Side chains at the interface of a nanobody and CS7.4

The target was CS7.4 from Roseomonas, with this sequence, which may be one domain of the protein: MERLTGRVIWYQPAKSYGFIQADDGGPDVMVHVTALRAAGLEGLEKGQRLSFAVEDRGGRRGAVAIRVAEGGAER

The starting binder was a nanobody (VHH) of 126 residues: EVQLVESGGGLVQPGGSLRLSCAASGRAASADIMAWYRQAPGKGRELVAGIVGDDFTIYADSVKGRFTISRDNAKNTLYLQMNSLRPEDTAVYYCVAFFLEPDPDDGDWYSFTSYWGQGTLVTVSS

Modelled complex:
């Protein structure tokens, strides 16, 4: 499965989901807290850099296999 | 079954203002997220502003402080007030409704189904 990089547009903990802007210019990708927990994460912050895979089920797309990018302060 | 009809686009000079409206009907009135996206010529669609649930609002950095999203639940209408318009705001603006749907066979996998209006053109030029 191809991995993408991107950044968090927004994430709302009270709703348990958010959206990622993919660096390849493709459609925004939804991320749900269940995918975050599978990666050992509790939540996300706006602007946070991620790598992730996109899983497509029946034409619906979601982020999986999420990892926080270790870019440091300048990213 | 889901209808989103945008209006309010047009030609405006830099520094001007426009107000976009999106009439939502059918299942669109119960969407989990209502948002405005835009697509400039030759570019991908990008989020402009969104309302998640009742009152959590989100803005792209490029429009923050200039655009205001609001929703009239009694009229099932989403608005985008655009002030201090710039040539780079030129785009087709889309009203979008998102519905959160878990996978029926995998309760740990979630995604959105999205519905898009036909778009309304905003041109900012002198």
């Amino acid at each position: 499965m191809e991995r993408l990089t991107g950044r968090v547009i927004w994430y709302q903990p009270a709703k348990s989901y958010g959206f990622i802007q993919a660096d390849d210019g493709g459609p925004d990708v939804m991320v749900h807290v269940t995918a975050l927990r599978a990666a050992g994460l509790e939540g996300l912050e706006k602007g946070q850099r991620l790598s992730f895979a996109v899983e497509d089920r029946g034409g619906r797309r979601g982020a999986v296999a999420i990892r926080v990018a270790e870019g440091g302060a300048e990213r | 079954e889901v209808q989103l009809v945008e209006s309010g686009g047009g030609l405006v000079q830099p520094g001007g203002s426009l107000r976009l409206s999106c009439a939502a009907s059918g299942r669109a009135a119960s969407a989990d997220i209502m948002a405005w996206y835009r697509q400039a010529p030759g570019k991908g669609r990008e989020l402009v502003a969104g309302i998640v649930g009742d009152d959590f609002t989100i803005y792209a950095d490029s429009v923050k402080g200039r655009f205001t999203i609001s929703r009239d639940n009694a009229k099932n209408t989403l608005y985008l007030q655009m002030n201090s318009l710039r040539p780079e705001d030129t785009a087709v603006y889309y009203c979008v409704a998102f519905f959160l749907e878990p996978d029926p066979d995998d309760g740990d996998w979630y995604s959105f189904t999205s519905y898009w209006g036909q778009g309304t053109l905003v041109t900012v030029s002198s």

All structures and changes in binding were predictions, with nothing measured. Residues are numbered sequentially along each chain rather than by an antibody scheme.

The site lay mostly on the target's strands. Target Trp10, Tyr17, Phe19 and Met30 formed a hydrophobic surface, covered by binder Ile33 of CDR1, Val52 and Ile58 of CDR2, and Phe98, Leu100 and Phe112 of CDR3. The long CDR3 also reached a charged patch made of target Glu55, Arg57 and Arg60. Each trial was built on and compared with the baseline, meaning the best design so far.

Trial 1 placed Y110S in CDR3, and the mutation seemed unfavorable to predicted binding. Binder Tyr110 had rested against target His32 and Thr34, whereas serine reached only His32. The ring probably covered surface that a short side chain could not, and tyrosine stayed.

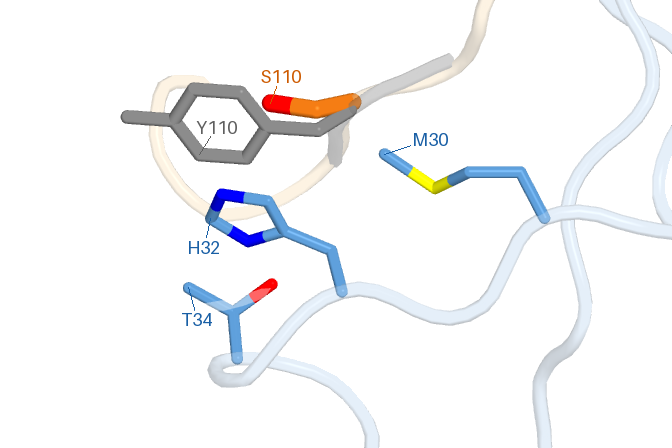
Y110S near target Met30, His32 and Thr34, with the old side chain gray, the new one orange and target residues blue. In every panel, a dashed line is a polar contact in that particular model; the text counts only contacts that most of the models share.

Trial 2 made W109N+S111Y, and the binder was then expected to bind worse. Binder Trp109 had hydrogen-bonded to target Glu55 and lain against Glu55, Arg57 and Arg60, while asparagine only grazed target Thr34. Binder Tyr111 took over the bond to Glu55, but binder Asp106 lost its salt bridge to target Arg57. A ring two positions along was apparently no substitute, and the pair was dropped.

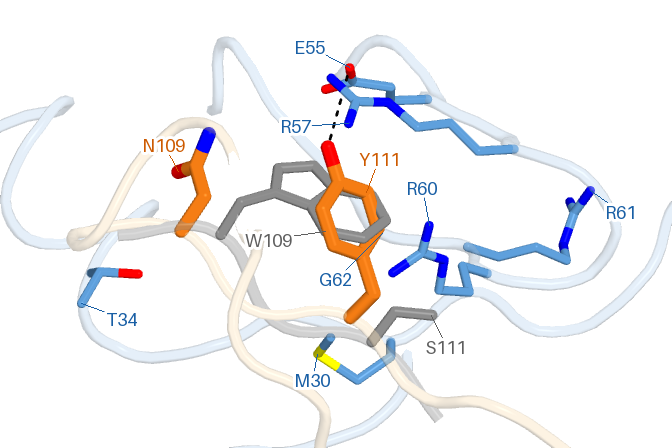
W109N+S111Y among target residues including Thr34, Glu55, Arg57 and Arg60.

With G53S+S111R introduced in trial 3, predicted affinity fell sharply. Binder Gly53 in CDR2 had just brushed target Lys15, and binder Ser111 had sat against target Arg60 while hydrogen-bonding to the backbone of Arg61. The variant could not be placed reliably on the target. A long cation beside target arginines was a plausible liability, but the two mutations were not separated.

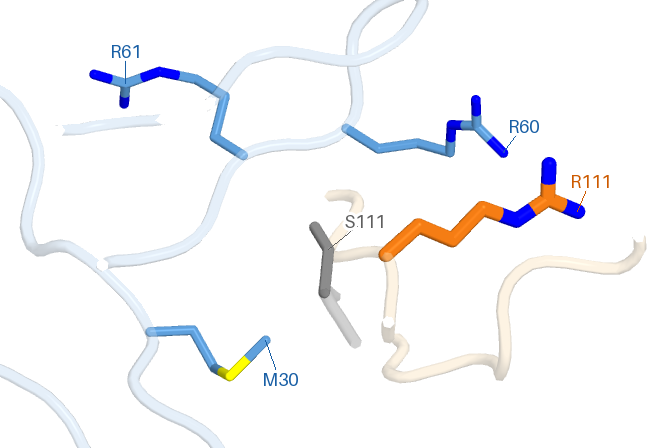
S111R beside target Met30, Arg60 and Arg61.

Trial 4 was S111Y alone, and relative to the baseline, computed binding deteriorated. The tyrosine touched and hydrogen-bonded to target Arg60, but the serine's bond to target Arg61 disappeared, as did a backbone hydrogen bond between binder Glu101 and target Arg60. Bulk here seemed to disturb the loop even with binder Trp109 present.

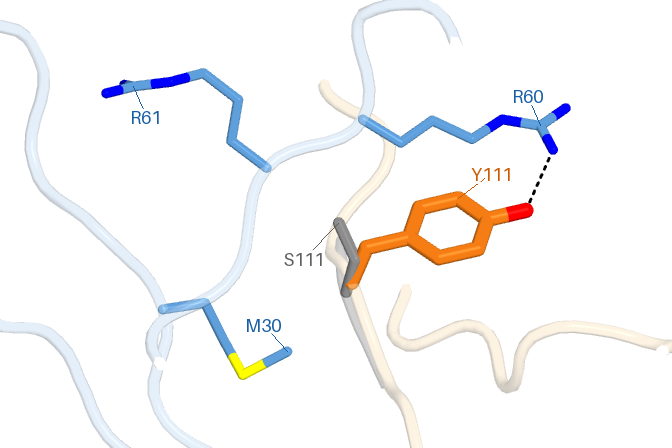
S111Y beside target Met30, Arg60 and Arg61.

In trial 5, D108T appeared inconsequential for predicted binding. Binder residue 108 hydrogen-bonded to target Thr34 through backbone, and that bond survived the exchange of side chain. Binder Ser111 lost its bond to target Arg61 without evident cost. The starting design remained the baseline.

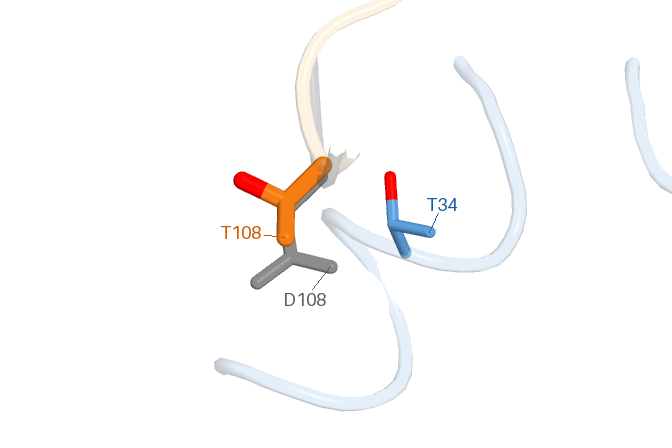
D108T next to target Thr34.

When W109D was made in trial 6, the binder was predicted to bind far worse. No trustworthy complex emerged, so any explanation had to rest on the old contacts. Aspartate removed the broad ring that had lain along target Arg57 and Arg60, and it presumably brought negative charge toward target Glu55.

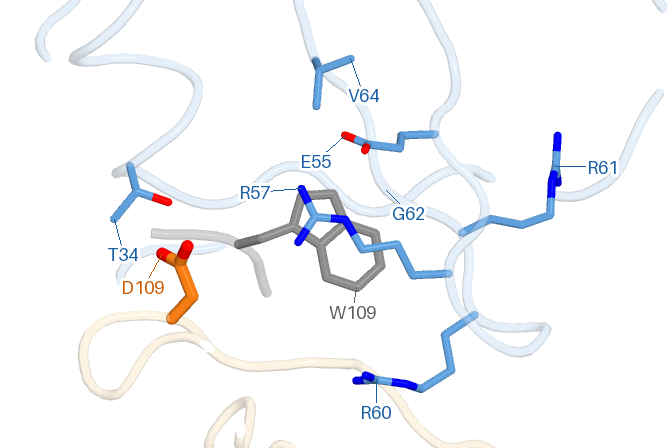
W109D laid onto the earlier design's pose, with target residues including Glu55, Arg57 and Arg60.

With S30N+W109F introduced in trial 7, modelled affinity held about steady. Binder residue 30 in CDR1 made no lasting contact in either form. Binder Phe109 could not hydrogen-bond to target Glu55, yet it lay against target Glu55, Arg57, Gly62 and Val64. This suggested that the aromatic surface mattered more than the hydrogen bond. Neither mutation was kept.

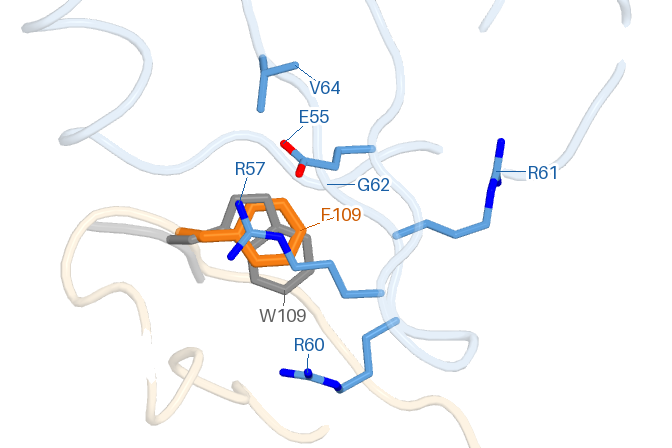
W109F among target residues including Glu55, Arg57, Gly62 and Val64.

Trial 8 was D108L, and predicted binding persisted essentially unchanged. The backbone hydrogen bond to target Thr34 again survived, although binder Asp106 fitted less closely against target Arg57. Acidic, polar and hydrophobic residues had now served about equally at binder position 108, implying that its side chain contributed little. Aspartate stayed.

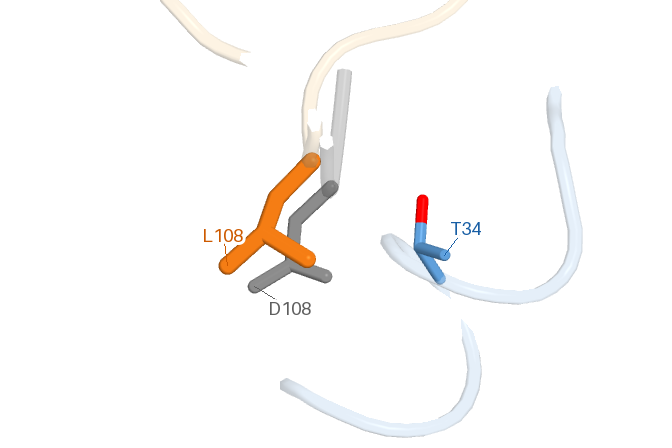
D108L next to target Thr34.

In trial 9, W109E seemed strongly unfavorable to computed binding. As with aspartate, the variant had no dependable placement. The extra methylene of glutamate apparently could not replace a ring. Nearby target arginines might make an acid look suitable, but this patch also held target Glu55 and appeared to need a flat partner.

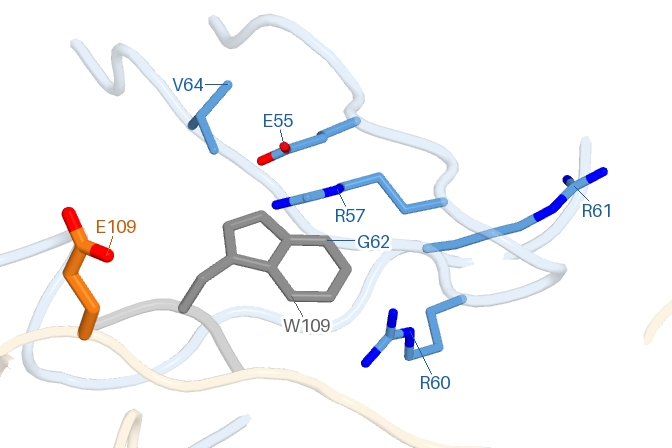
W109E among target residues including Glu55, Arg57 and Arg60.

Once I58R was made in trial 10, the binder was expected to bind worse. Binder Ile58 in CDR2 had leaned on target Trp10, whereas arginine touched target Ile9 and formed a salt bridge with target Asp28. Meanwhile binder Tyr37 lost its hydrogen bond to that aspartate, binder Ile33 exchanged target Trp10 for Phe19, and binder Val52 left target Tyr17. The new ion pair probably did not repay the disturbed packing, and isoleucine stayed.

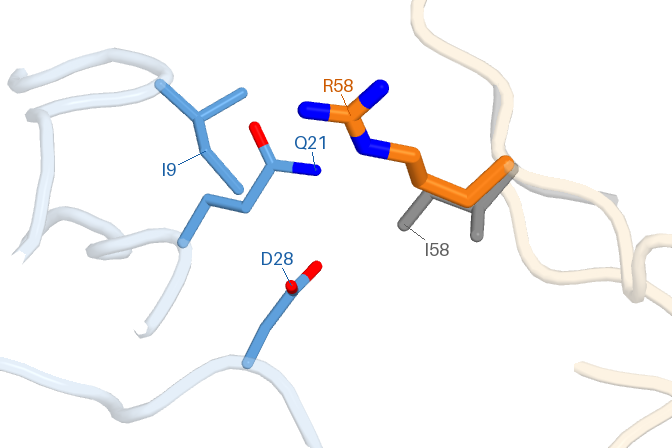
I58R with target Ile9, Gln21 and Asp28, the old binder laid onto the new pose.

With S111D introduced in trial 11, predicted affinity dropped steeply. The bound arrangement was too uncertain to read new contacts from. Serine had sat by target Arg60 and Arg61, so a complementary charge was evidently not enough. A carboxylate may have been too large, or too costly to strip of water so near the target's backbone.

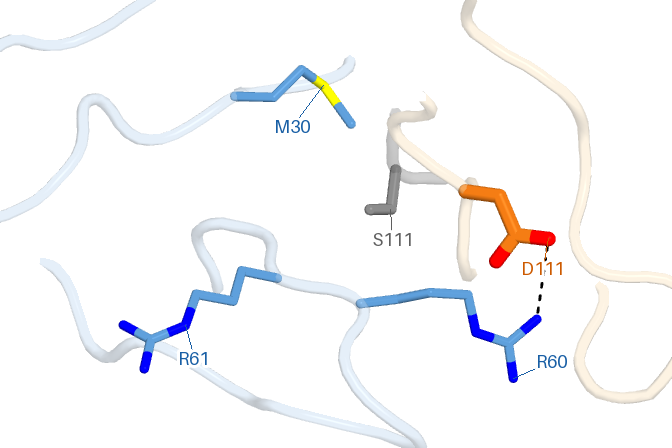
S111D beside target Met30, Arg60 and Arg61.

Trial 12 was S111H+F112I, and against the baseline, modelled binding deteriorated greatly. Histidine enlarged binder position 111, while isoleucine replaced a ring that had touched target Tyr17, Phe19 and Met30. Without a credible complex or either single mutant, the loss could not be apportioned. The baseline was still the starting design.

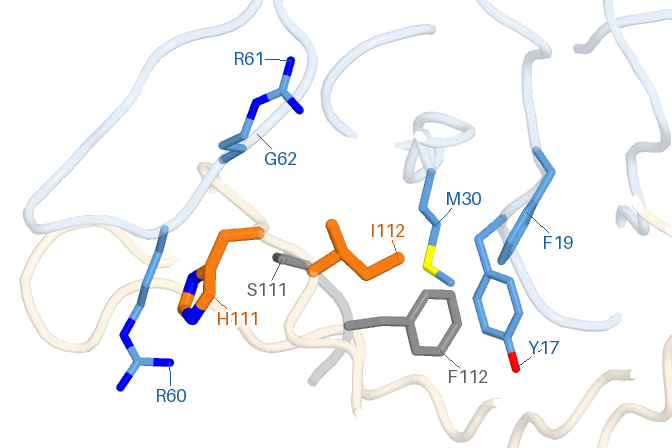
S111H+F112I with target residues including Tyr17, Phe19, Met30 and Arg60.

In trial 13, S111G appeared highly favorable to predicted binding. Glycine gave up the serine's hydrogen bond and only skimmed target Met30, Arg60, Arg61 and Gly62. Elsewhere, binder Ile33 gained contact with target Phe19 and binder Phe56 with target Trp10. Binder Glu101 traded its backbone bond to target Arg60 for packing, and binder Asp106 eased away from target Arg57. Removing the side chain may have relieved crowding or allowed a better backbone conformation, which would fit the poor showing of every larger residue tried here. This variant became the baseline.

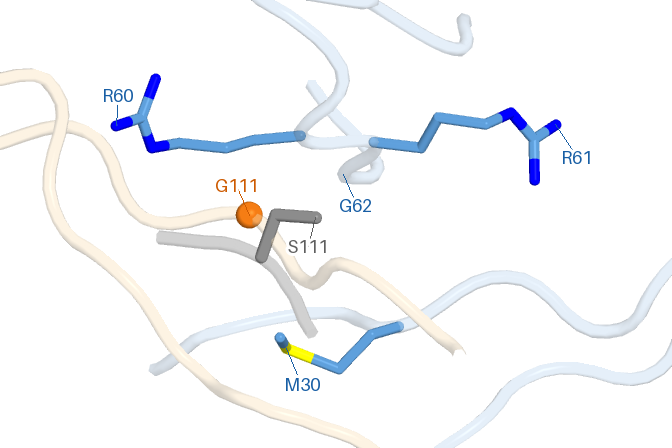
S111G beside target Met30, Arg60, Arg61 and Gly62.

When P102Y was made in trial 14, the binder was predicted to bind about equally well. Binder Pro102 had scarcely reached target Arg60, and tyrosine made a backbone hydrogen bond to it. The ring itself found no partner, which may explain the lack of benefit. Proline was retained.

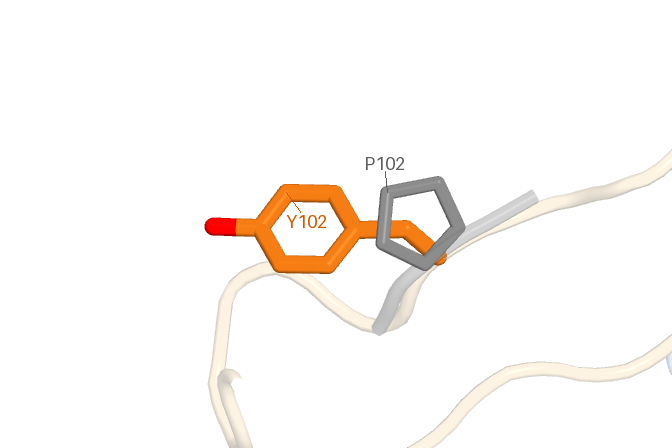
P102Y, with no target residue close enough to be drawn.

With L100I+G107P introduced in trial 15, computed affinity rose. Binder Leu100 had touched target Tyr17, and isoleucine reached both Tyr17 and Met30, although binder Glu101 lost its packing against target Arg60. Binder residue 107 had no stable contact before or after. The branched isoleucine may have fitted the hydrophobic surface better, and proline may have stiffened the loop, but neither was tested alone here. Both entered the baseline.

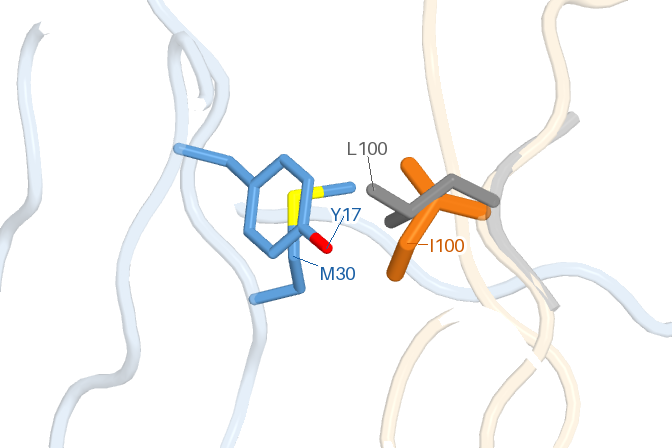
L100I against target Tyr17 and Met30.

Trial 16 was I100P, and relative to the new baseline, predicted binding deteriorated severely. Proline still touched target Tyr17 and Met30, so its own contacts did not explain the loss. However, binder Ile33 left target Trp10 and Phe19, and binder Val52 left target Tyr17. The constrained backbone perhaps shifted the binder on the aromatic surface, at a cost that gains such as a salt bridge from binder Asp32 to target Lys15 did not offset. Isoleucine stayed.

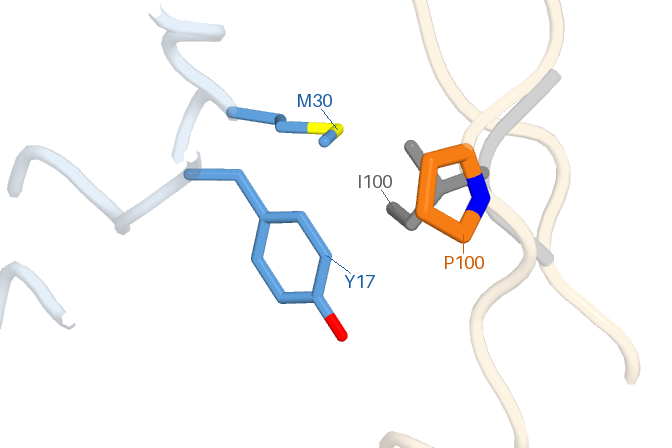
I100P against target Tyr17 and Met30.

In trial 17, F112A seemed favorable to modelled binding. In the baseline, binder Phe112 had contacted target Phe19, Val29, Met30 and Arg61. Alanine kept only the contact with Met30 and the backbone-to-backbone hydrogen bond with Arg61, and binder Thr113 lost contact with target Arg60. These losses did not explain an improvement. Binder Ile100 now also reached target Phe19, however, so the ring may have been competing with it for space. The mutation was carried forward.

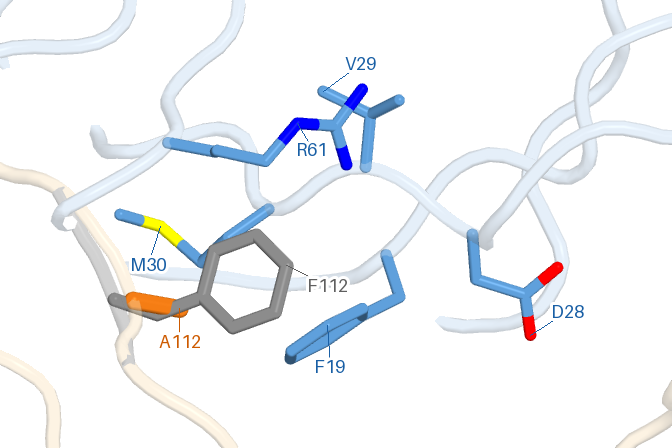
F112A with target Phe19, Asp28, Val29, Met30 and Arg61.

Once I100L+A112F was made in trial 18, the binder was expected to bind far worse. Binder Leu100 kept target Tyr17 but exchanged target Phe19 and Met30 for His32, while the restored binder Phe112 covered target Tyr17, Phe19 and Met30. This was consistent with the two positions sharing one patch, which isoleucine and alanine seemed to fill more comfortably. The reversions were discarded.

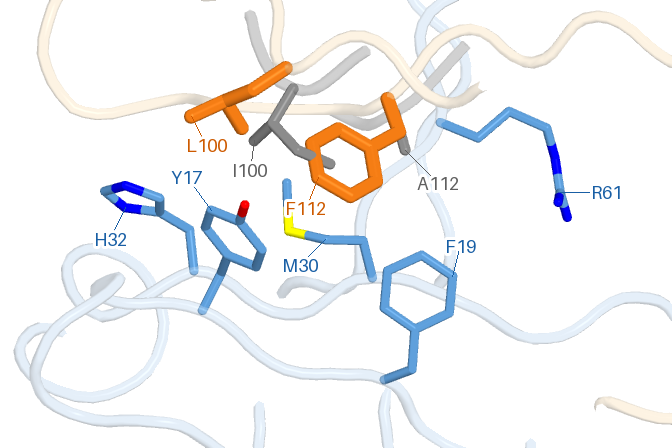
I100L+A112F with target Tyr17, Phe19, Met30, His32 and Arg61.

The best design was therefore that of trial 17, carrying L100I+G107P+S111G+F112A. It was predicted to bind far better than the start, and its interface was modelled with confidence.

Its sequence was: EVQLVESGGGLVQPGGSLRLSCAASGRAASADIMAWYRQAPGKGRELVAGIVGDDFTIYADSVKGRFTISRDNAKNTLYLQMNSLRPEDTAVYYCVAFFIEPDPDDPDWYGATSYWGQGTLVTVSS

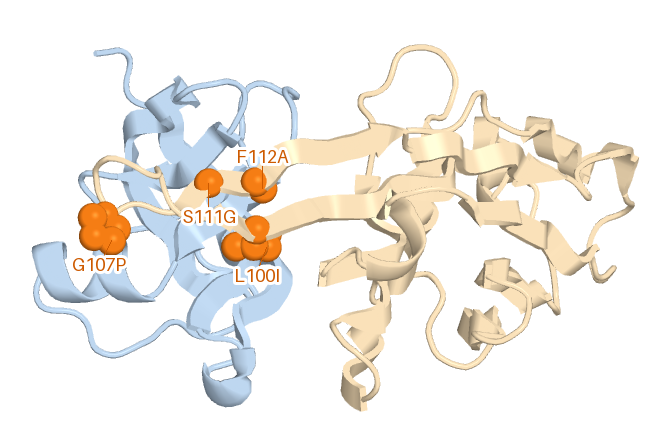
The whole final complex, with the target pale blue, the binder pale orange and side chains that differ from the start as orange spheres.

Overall, the predictions favored hydrophobic cover for target Trp10, Tyr17, Phe19 and Met30, supplied by binder Ile33, Val52, Phe56, Ile58, Phe98 and Ile100. They favored an aromatic ring at binder position 109, tryptophan or apparently phenylalanine, against target Glu55 and Arg57, and tyrosine over serine at binder position 110 by target His32. After those rings they preferred small residues, binder Gly111 and Ala112, the latter alongside Ile100 and with its backbone bonded to target Arg61. Binder Pro107 accompanied a gain, while the substitutions at binder positions 30, 102 and 108 seemed to matter little.

Around this core, modelled salt bridges joined binder Asp55 to target Lys15, binder Asp61 to target Lys46, binder Glu101 to target Arg60, and binder Asp103 and Asp106 to target Arg57, although none of these acids was mutated. In the binder, the predictions argued against an acid at 109, anything larger than serine at 111, proline at 100, and trading the hydrophobic contact of Ile58 for an arginine salt bridge.